User: The target is an MPN domain-containing protein from Alphaproteobacteria, possibly just one domain of it, and the binder is a nanobody.

Target: MFDNWRAVTDYARAELAGQMTEQARTLYLDGRNQLISEKIQEGTVDTAPLYPREVVRGALEAGASALILIHNHPSGDPTPASADISVTRVVVEAAKVFDISVHDHLIVGRGEVFSMRGRGLL

Starting design: QVQLQESGGGLVQPGGSLRLSCAASGSISSIKMMGWYRQAPGKQRELVAAITSSGNTYYADSVKGRFTISRDNAKNTVYLQMNSLKPEDTAVYYCTALTAKTFRQYWGQGTQVTVSS

Modelled complex:
């Protein structure tokens, strides 16, 4: 069990809640859930820069055993779009081939964070 | 390990101001975020304000516009400037720090803020 979940969600909120454009972050973790690296991709006002190919590439380059996906909605509404759910599932399936776990996808709004794992979408 | 020492709490009249300080010591190079939680009697602990190592800040809606978080990197200290205080702000305020490697969260011992006539 990843027992520092509140800490990760607080961090995500602090980094992303105030952003005026979409930004994606991938946290790459080792087998003890220690952070290896953080990849930050900045998008535009309307574009989430979350690409399964690049997520998995980053995981392989980092030697990650697990990852957490994070992005914000500048609108302030953390509810996932259907595209957010679809891309997450693609990442999960692609990572699974390499025995890489996707612990969660967090979507940051104005003051709230939506956890896909917490809502049963992972 | 990270140790956090809060100061600056106390009793203040409505509309008044206080400045909380939190000095971090120990393994401080790994801190990604520092901030303040508060807990009023009978309520759950809530994140009030945070500042990250990249300089981004967060404020709870209930304090936005009245509270300002800042960081003095030379002193490894964060400050919470609390203006226009209301009785609803009465709580124990806890400093917190989050380290990068384990996402481990450290807590201060808390400082009481009481807003009362």
């Amino acid at each position: 069990m990843f027992d520092n979940w509140r800490a990760v969600t607080d961090y995500a909120r602090a980094e992303l809640a105030g952003q005026m454009t979409e930004q994606a972050r991938t946290l790459y973790l080792d087998g003890r859930n220690q952070l290896i690296s953080e990849k930050i991709q900045e998008g535009t006002v309307d574009t989430a820069p979350l690409y399964p190919r690049e997520v998995v590439r980053g995981a392989l380059e980092a030697g990650a055993s697990a990852l957490i996906l994070i992005h914000n909605h500048p609108s302030g509404d953390p509810t996932p779009a259907s595209a957010d759910i679809s891309v997450t599932r693609v990442v999960v399936e692609a990572a699974k081939v390499f025995d890489i776990s996707v612990h969660d996808h967090l979507i940051v709004g104005r003051g709230e964070v939506f956890s896909m794992r917490g809502r049963g979408l992972l | 390990q990270v140790q956090l020492q809060e100061s600056g709490g106390g009793l203040v009249q409505p509309g008044g101001s206080l400045r909380l300080s939190c000095a971090a010591s120990g393994s401080i190079s790994s801190i990604k975020m520092m901030g303040w939680y508060r807990q009023a009697p009978g309520k759950q602990r809530e994140l009030v304000a945070a500042i990250t190592s990249s300089g981004n800040t967060y404020y709870a809606d209930s304090v936005k516009g009245r509270f300002t978080i800042s960081r003095d990197n030379a002193k490894n200290t964060v400050y919470l400037q609390m203006n226009s205080l209301k009785p609803e702000d009465t709580a124990v305020y806890y400093c917190t720090a989050l380290t990068a490697k384990t996402f481990r969260q450290y807590w201060g011992q808390g400082t009481q803020v009481t807003v009362s006539s």

How does this design sit?

Expert: Every structure and binding change here is a computational model's prediction, not an observation. Numbering is sequential along each chain, not an antibody scheme.

The nanobody lies along a target helix. Framework Tyr37 and Leu47 meet the target's Asp10, while Met33 in CDR1 covers Asp10, Tyr11 and Ala14. Binder Lys32 forms a salt bridge with target Glu38. In CDR2, Thr52, Ser54 and Asn56 hydrogen-bond to target Glu15, and Tyr58 rests against Arg13 and Ala14. In CDR3, Leu98 contacts target Ala7 and Tyr11, Lys101 makes a backbone hydrogen bond with Leu35, and Phe103 nestles among Asn4, Val8, Leu27 and Leu35.

User: With that as the template, what does Thr52→Tyr + Leu98→Val + Phe103→Trp do?

Expert: The variant is predicted to bind much more weakly. It has no reliable placement, so its contacts are unknown. Larger rings at binder positions 52 and 103 may crowd the interface, while valine shortens the reach toward target Tyr11.

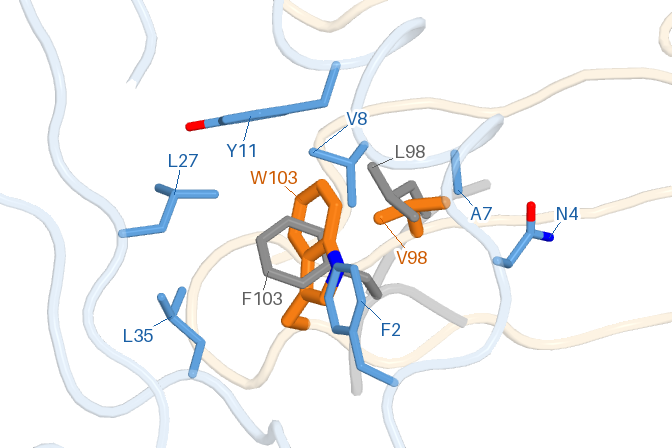
Phe103→Trp and Leu98→Val near target Val8, Tyr11 and Leu27, with old side chains gray, new ones orange and target residues blue. Throughout, dashed lines are the polar contacts of just the one model drawn; the text follows the consensus of the predictions, so the two can differ.

User: What about Tyr58→Val + Phe103→Tyr?

Expert: Predicted binding is much weaker. Val58 still meets target Arg13 and Ala14, and Tyr103 keeps the nonpolar contacts, but binder Met33 and Thr52 lose target Ala14, and Asn56 loses its bond to Glu15's backbone. A smaller cover on the helix or a hydroxyl in greasy surroundings could be responsible.

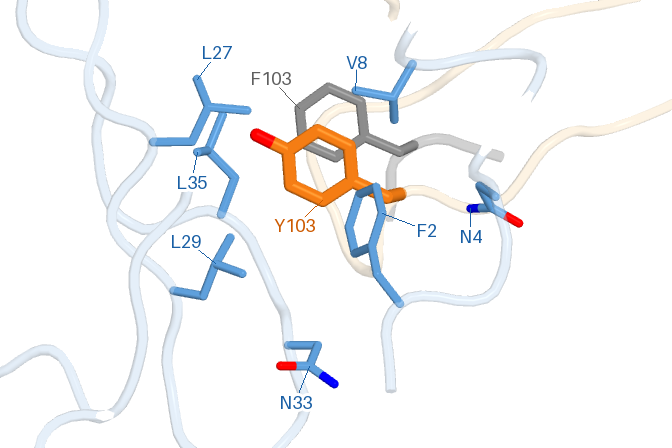
Phe103→Tyr beside target Phe2, Val8, Leu27 and Leu35.

User: And Thr52→Phe + Leu98→Val?

Expert: This pair is predicted to bind far more weakly, with no dependable pose. Phenylalanine cannot make Thr52's hydrogen bond to target Glu15 and may be too bulky there, though the shorter Val98 could also contribute.

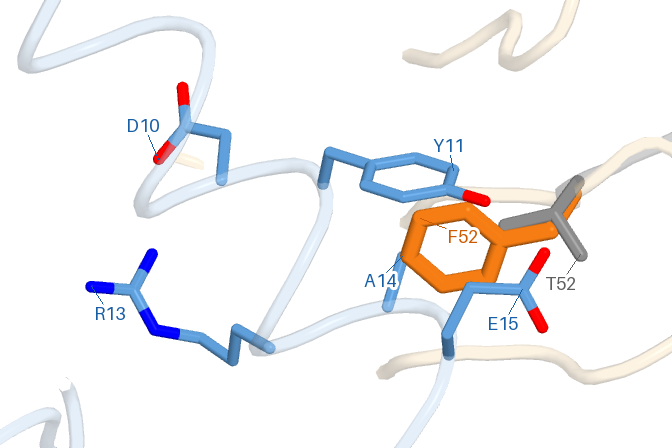
Thr52→Phe, laid onto the template's pose, beside target Ala14 and Glu15.

User: How does Lys32→His + Ala100→Gly + Lys101→Asp fare?

Expert: It is predicted to bind more weakly. His32 loses the salt bridge to target Glu38, and Asp101 only grazes Gln34 and Leu35, without the backbone bond. Gly100 remains marginal, like the alanine, and may make CDR3 floppier.

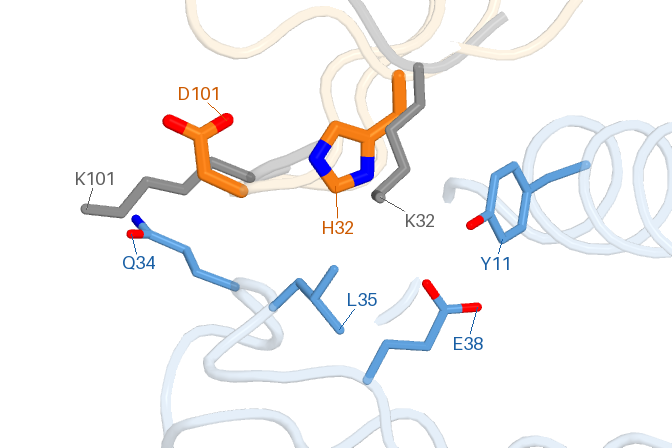
Lys32→His and Lys101→Asp near target Tyr11, Gln34, Leu35 and Glu38.

User: What happens with Lys32→Ile + Asn56→Lys + Phe103→Tyr?

Expert: Much weaker binding is predicted, and the binder finds no convincing position. Isoleucine cannot pair with target Glu38, lysine may not reproduce Asn56's hydrogen bonds to Glu15 and Gln19, and tyrosine adds polarity to a nonpolar patch.

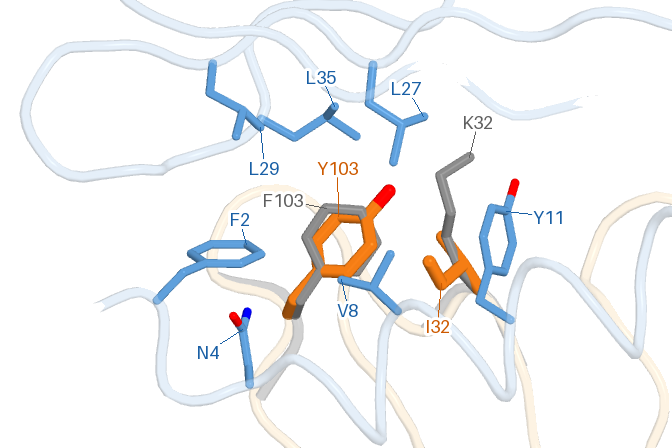
Phe103→Tyr and Lys32→Ile, laid onto the template's pose, near target Val8, Tyr11 and Leu35.

User: And Met33→Leu + Phe103→Tyr?

Expert: The variant is predicted to bind much more weakly, its placement uncertain. Branched leucine may fit the target helix less well than flexible methionine. Tyr103 is a recurring suspect, but always accompanied by other edits.

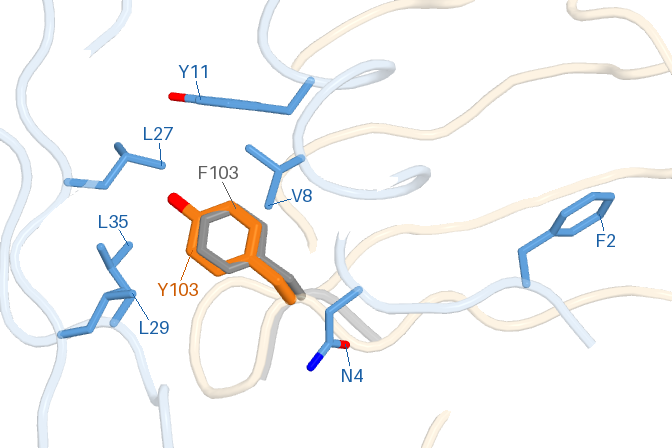
Phe103→Tyr among target Phe2, Val8, Leu27 and Leu35.

User: What does Lys101→Arg + Gln105→Thr do?

Expert: It is predicted to bind more tightly and becomes the template. Arg101 keeps the backbone bond to target Leu35, while binder Thr102 takes over the contact with Gln34. Thr105 brushes only target Ala7, where glutamine also brushed Arg6 and Asp10. Binder Met33 and Asn56 lose some packing, so the contacts do not clearly explain the gain.

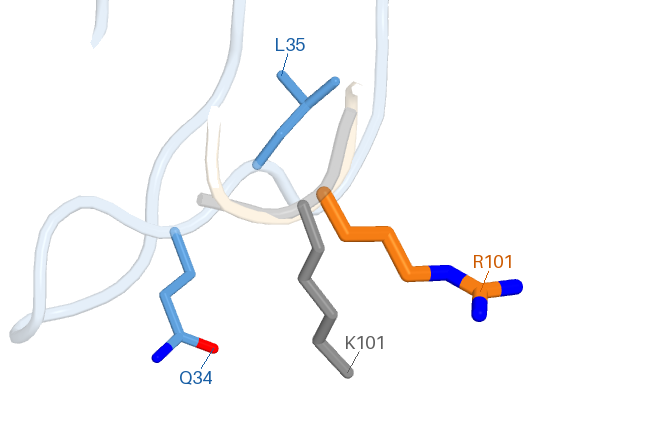
Lys101→Arg beside target Gln34 and Leu35.

User: What about Met33→Tyr alone?

Expert: Predicted binding is far weaker, with no trustworthy pose. Methionine lies against target Asp10 and Tyr11, and a rigid ring probably cannot fit the same space.

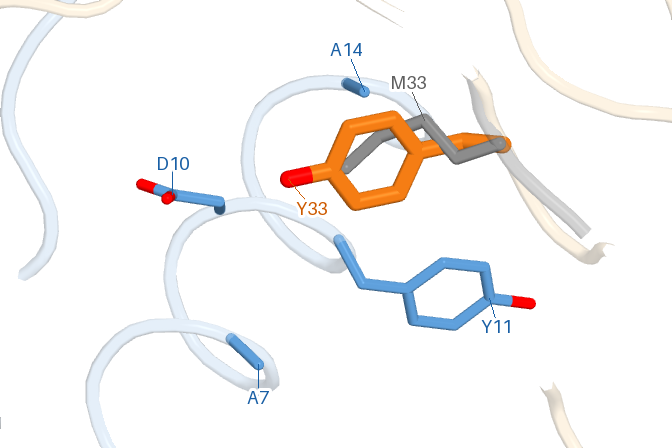
Met33→Tyr near target Asp10, Tyr11 and Ala14.

User: And Met33→Asn + Tyr58→Asp?

Expert: This variant is predicted to bind much more weakly and cannot be placed reliably. Both edits put short polar groups where larger side chains covered the target helix, plausibly sacrificing buried surface from Asp10 to Ala14.

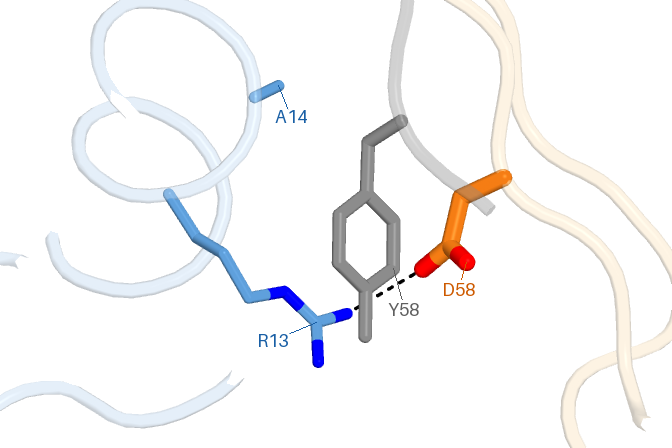
Tyr58→Asp beside target Arg13 and Ala14.

User: How does Ala100→Leu fare?

Expert: It is predicted to bind more tightly, and is carried forward. Alanine only skimmed target Leu35, whereas leucine sits against both Leu35 and Tyr11, apparently filling a hydrophobic gap. Binder Phe103 also gains target Leu29, although Thr102 lets go of Gln34.

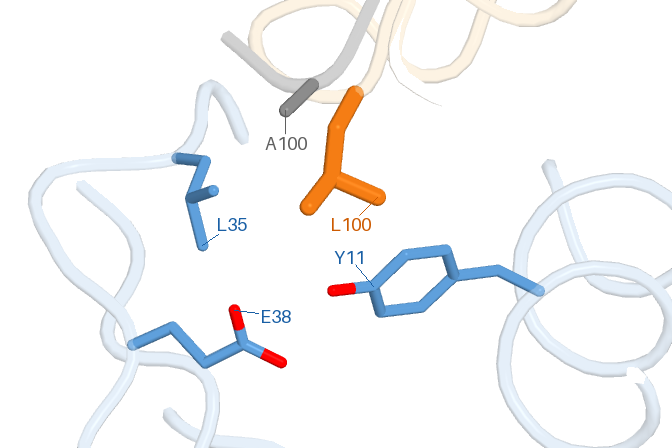
Ala100→Leu near target Tyr11, Leu35 and Glu38.

User: What about Phe103→Leu?

Expert: Weaker binding is predicted. Phenylalanine reaches target Phe2, Val8, Leu27, Leu29 and Leu35, while leucine leaves that cluster and meets only the target's Asn4 and Asn33. Being hydrophobic seems insufficient without the ring's size and shape.

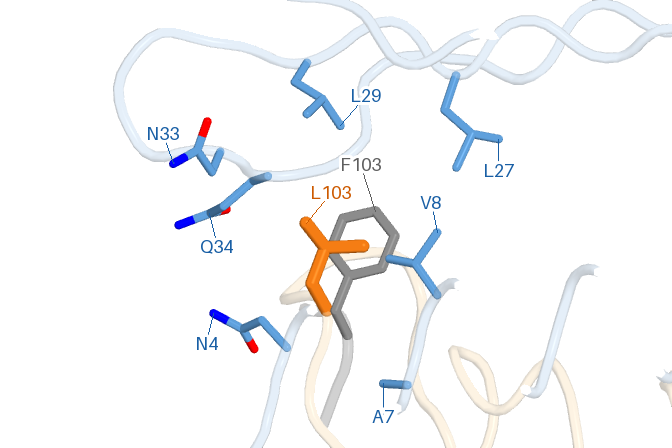
Phe103→Leu near target Asn4, Val8, Leu27 and Asn33.

User: And Asn56→Phe?

Expert: The variant is predicted to bind more weakly. The ring lies against target Glu15 and Gln19 but cannot replace asparagine's hydrogen bond to Glu15. This polar spot appears to prefer a polar partner.

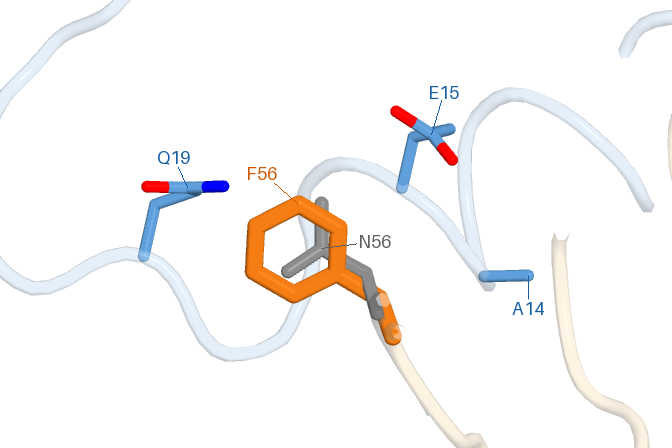
Asn56→Phe beside target Glu15 and Gln19.

User: What happens with Ser53→Thr + Ser54→Arg + Arg104→Tyr?

Expert: It is predicted to bind more tightly and is the new template. Ser54 hydrogen-bonded to target Glu15; arginine forms salt bridges with Glu15 and Glu38 and a hydrogen bond to Tyr11, despite the target's positive Arg25 nearby. Binder positions 53 and 104 make no lasting contact before or after, so Arg54 is the likeliest contributor, though it is not isolated.

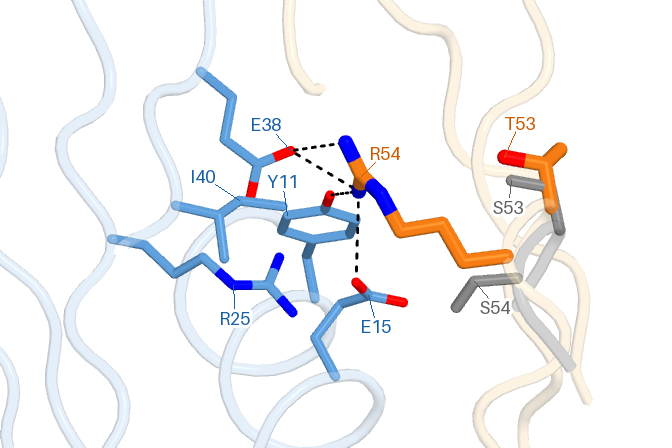
Ser54→Arg and Ser53→Thr near target Tyr11, Glu15, Arg25 and Glu38.

User: What about Ile28→Val + Thr57→Ile + Thr99→Ile?

Expert: Predicted binding is tighter, so these edits join the template. Binder positions 28 and 99 stay off the target, and 57 still just grazes its Ala14. Elsewhere, Tyr37 settles against target Asp10 and Asn56 bonds to Gln19, while Leu98 loses Ala7. The effect may be indirect, through loop shape.

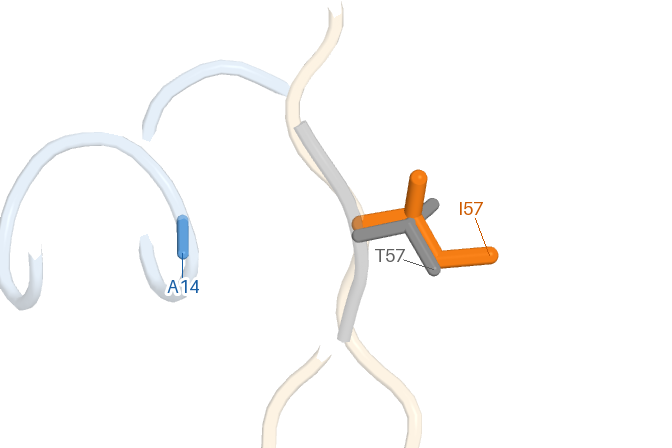
Thr57→Ile beside target Ala14.

User: And Ile57→Met + Leu98→Ile + Arg101→Asn?

Expert: The combination is predicted to bind more weakly. Ile98 contacts target Ala7 instead of Tyr11, and Asn101 keeps the backbone bond to Leu35 but loses arginine's hydrogen bond to Gln34. Met57 remains peripheral. Binder Asn56 also loses target Gln19 and Phe103 loses Leu29, suggesting that small losses add up.

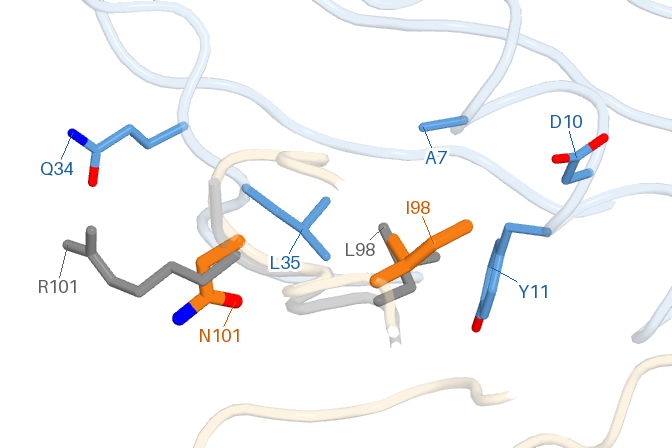
Arg101→Asn and Leu98→Ile near target Ala7, Tyr11, Gln34 and Leu35.

User: How does Met33→Ala + Arg54→Ser + Thr105→Ser fare?

Expert: It is predicted to bind more weakly. Ala33 no longer reaches target Asp10 or Tyr11, and Ser54 hydrogen-bonds to Glu15 but gives up the salt bridges and the Tyr11 bond. Position 105 is marginal either way, so the other edits probably matter more.

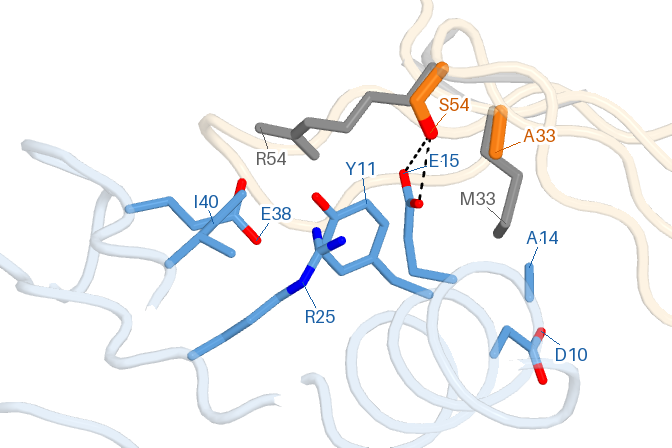
Arg54→Ser and Met33→Ala near target Asp10, Tyr11, Glu15 and Glu38.

User: What does Asn56→Arg + Ile57→Leu + Leu100→Pro do?

Expert: Far weaker binding is predicted. Arg56 keeps a hydrogen bond to target Gln19 but not to Glu15, despite its complementary charge. Pro100 retains target Tyr11 but loses Leu35, and may distort CDR3, since binder Arg101 also loses its bond to Gln34. Leu57 stays at the fringe.

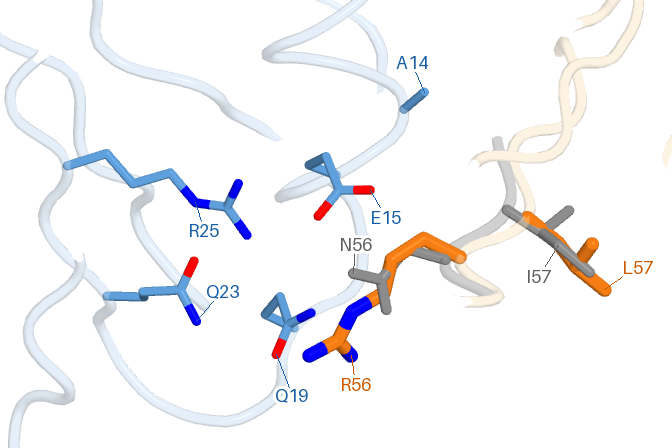
Asn56→Arg and Ile57→Leu near target Ala14, Glu15 and Gln19.

User: And Tyr58→Glu?

Expert: The variant is predicted to bind more weakly. Glutamate still lies against target Arg13 and Ala14 and adds a salt bridge to Arg13. However, binder Tyr37 and Leu47 lose their packing against target Asp10, and Asn56 its bond to Gln19. An exposed charge pair apparently does not replace the ring's support.

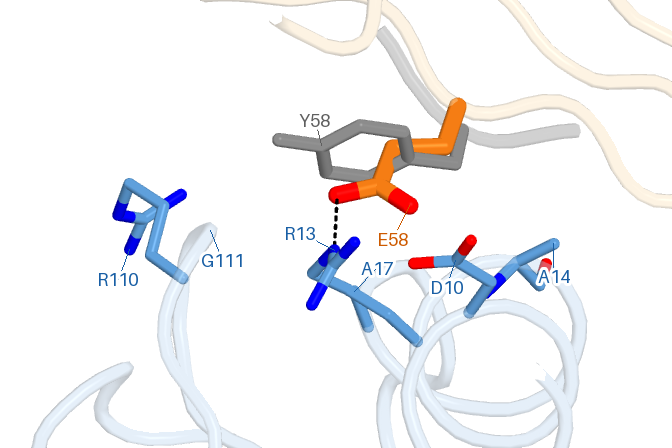
Tyr58→Glu near target Asp10, Arg13 and Ala14.

User: What about Arg54→Lys + Arg101→Pro?

Expert: Predicted binding is weaker. Lys54 loses arginine's links to target Tyr11, Glu15 and Glu38 yet stays near the like-charged Arg25, which suggests that charge alone is not enough. Pro101 rests against target Gln34 and Leu35 and keeps the backbone bond, but loses the hydrogen bond to Gln34, so it may share the cost.

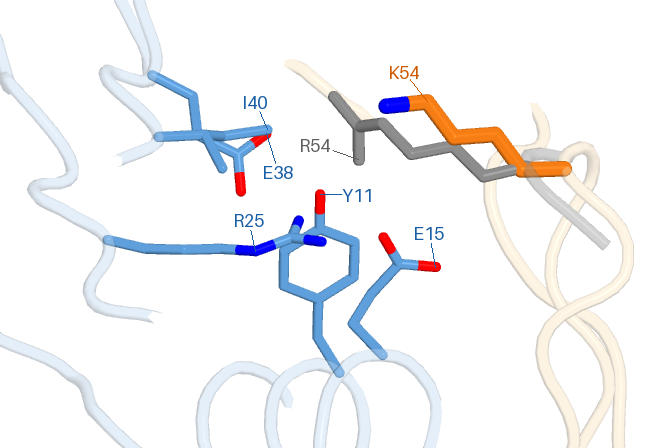
Arg54→Lys near target Tyr11, Glu15, Arg25 and Glu38.

User: Which design comes out best overall?

Expert: The template carrying Ile28→Val + Ser53→Thr + Ser54→Arg + Thr57→Ile + Thr99→Ile + Ala100→Leu + Lys101→Arg + Arg104→Tyr + Gln105→Thr. It is predicted to bind much more tightly than the start, with a confidently modelled interface.

Final design: QVQLQESGGGLVQPGGSLRLSCAASGSVSSIKMMGWYRQAPGKQRELVAAITTRGNIYYADSVKGRFTISRDNAKNTVYLQMNSLKPEDTAVYYCTALILRTFYTYWGQGTQVTVSS

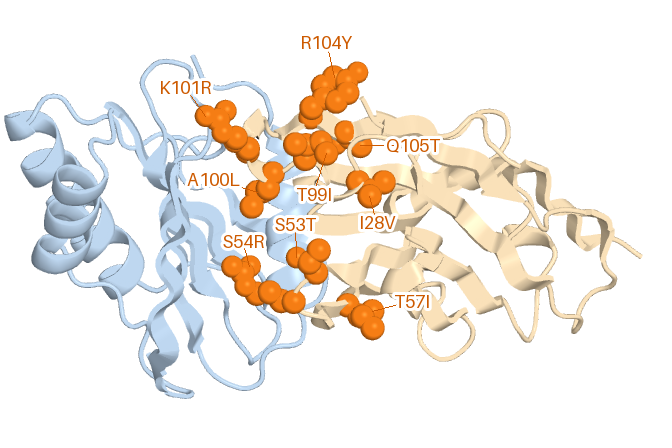
The final complex, with the target pale blue, the binder pale orange and side chains that differ from the start as orange spheres.

User: So what does this target want from a binder?

Expert: The predictions favor nonpolar packing from CDR3 and well-placed polar groups from CDR2. In CDR3, that means Phe103 in the target's hydrophobic cluster around Val8, Leu27 and Leu35, Leu100 against Tyr11 and Leu35, and Leu98 against Tyr11. Arg101 suits the neighboring target loop, bonding to Gln34 and the backbone of Leu35.

In CDR2, they favor compact Thr52 and Asn56 hydrogen-bonding to target Glu15, with arginine at 54, whose broad charged tip spans Glu15, Glu38 and Tyr11. The rest of the target helix is best covered by flexible Met33 and aromatic Tyr58, with framework Tyr37 and Leu47 at its Asp10.

Single edits argue against a ring at binder position 33 or 56, leucine at 103 and glutamate at 58. Combined edits cast less certain doubt on rings at 52, smaller side chains at 33, serine or lysine at 54, valine or isoleucine at 98, proline at 100, and tyrosine or tryptophan at 103. Throughout, a new contact or matching charge is worth judging by what its neighbors lose.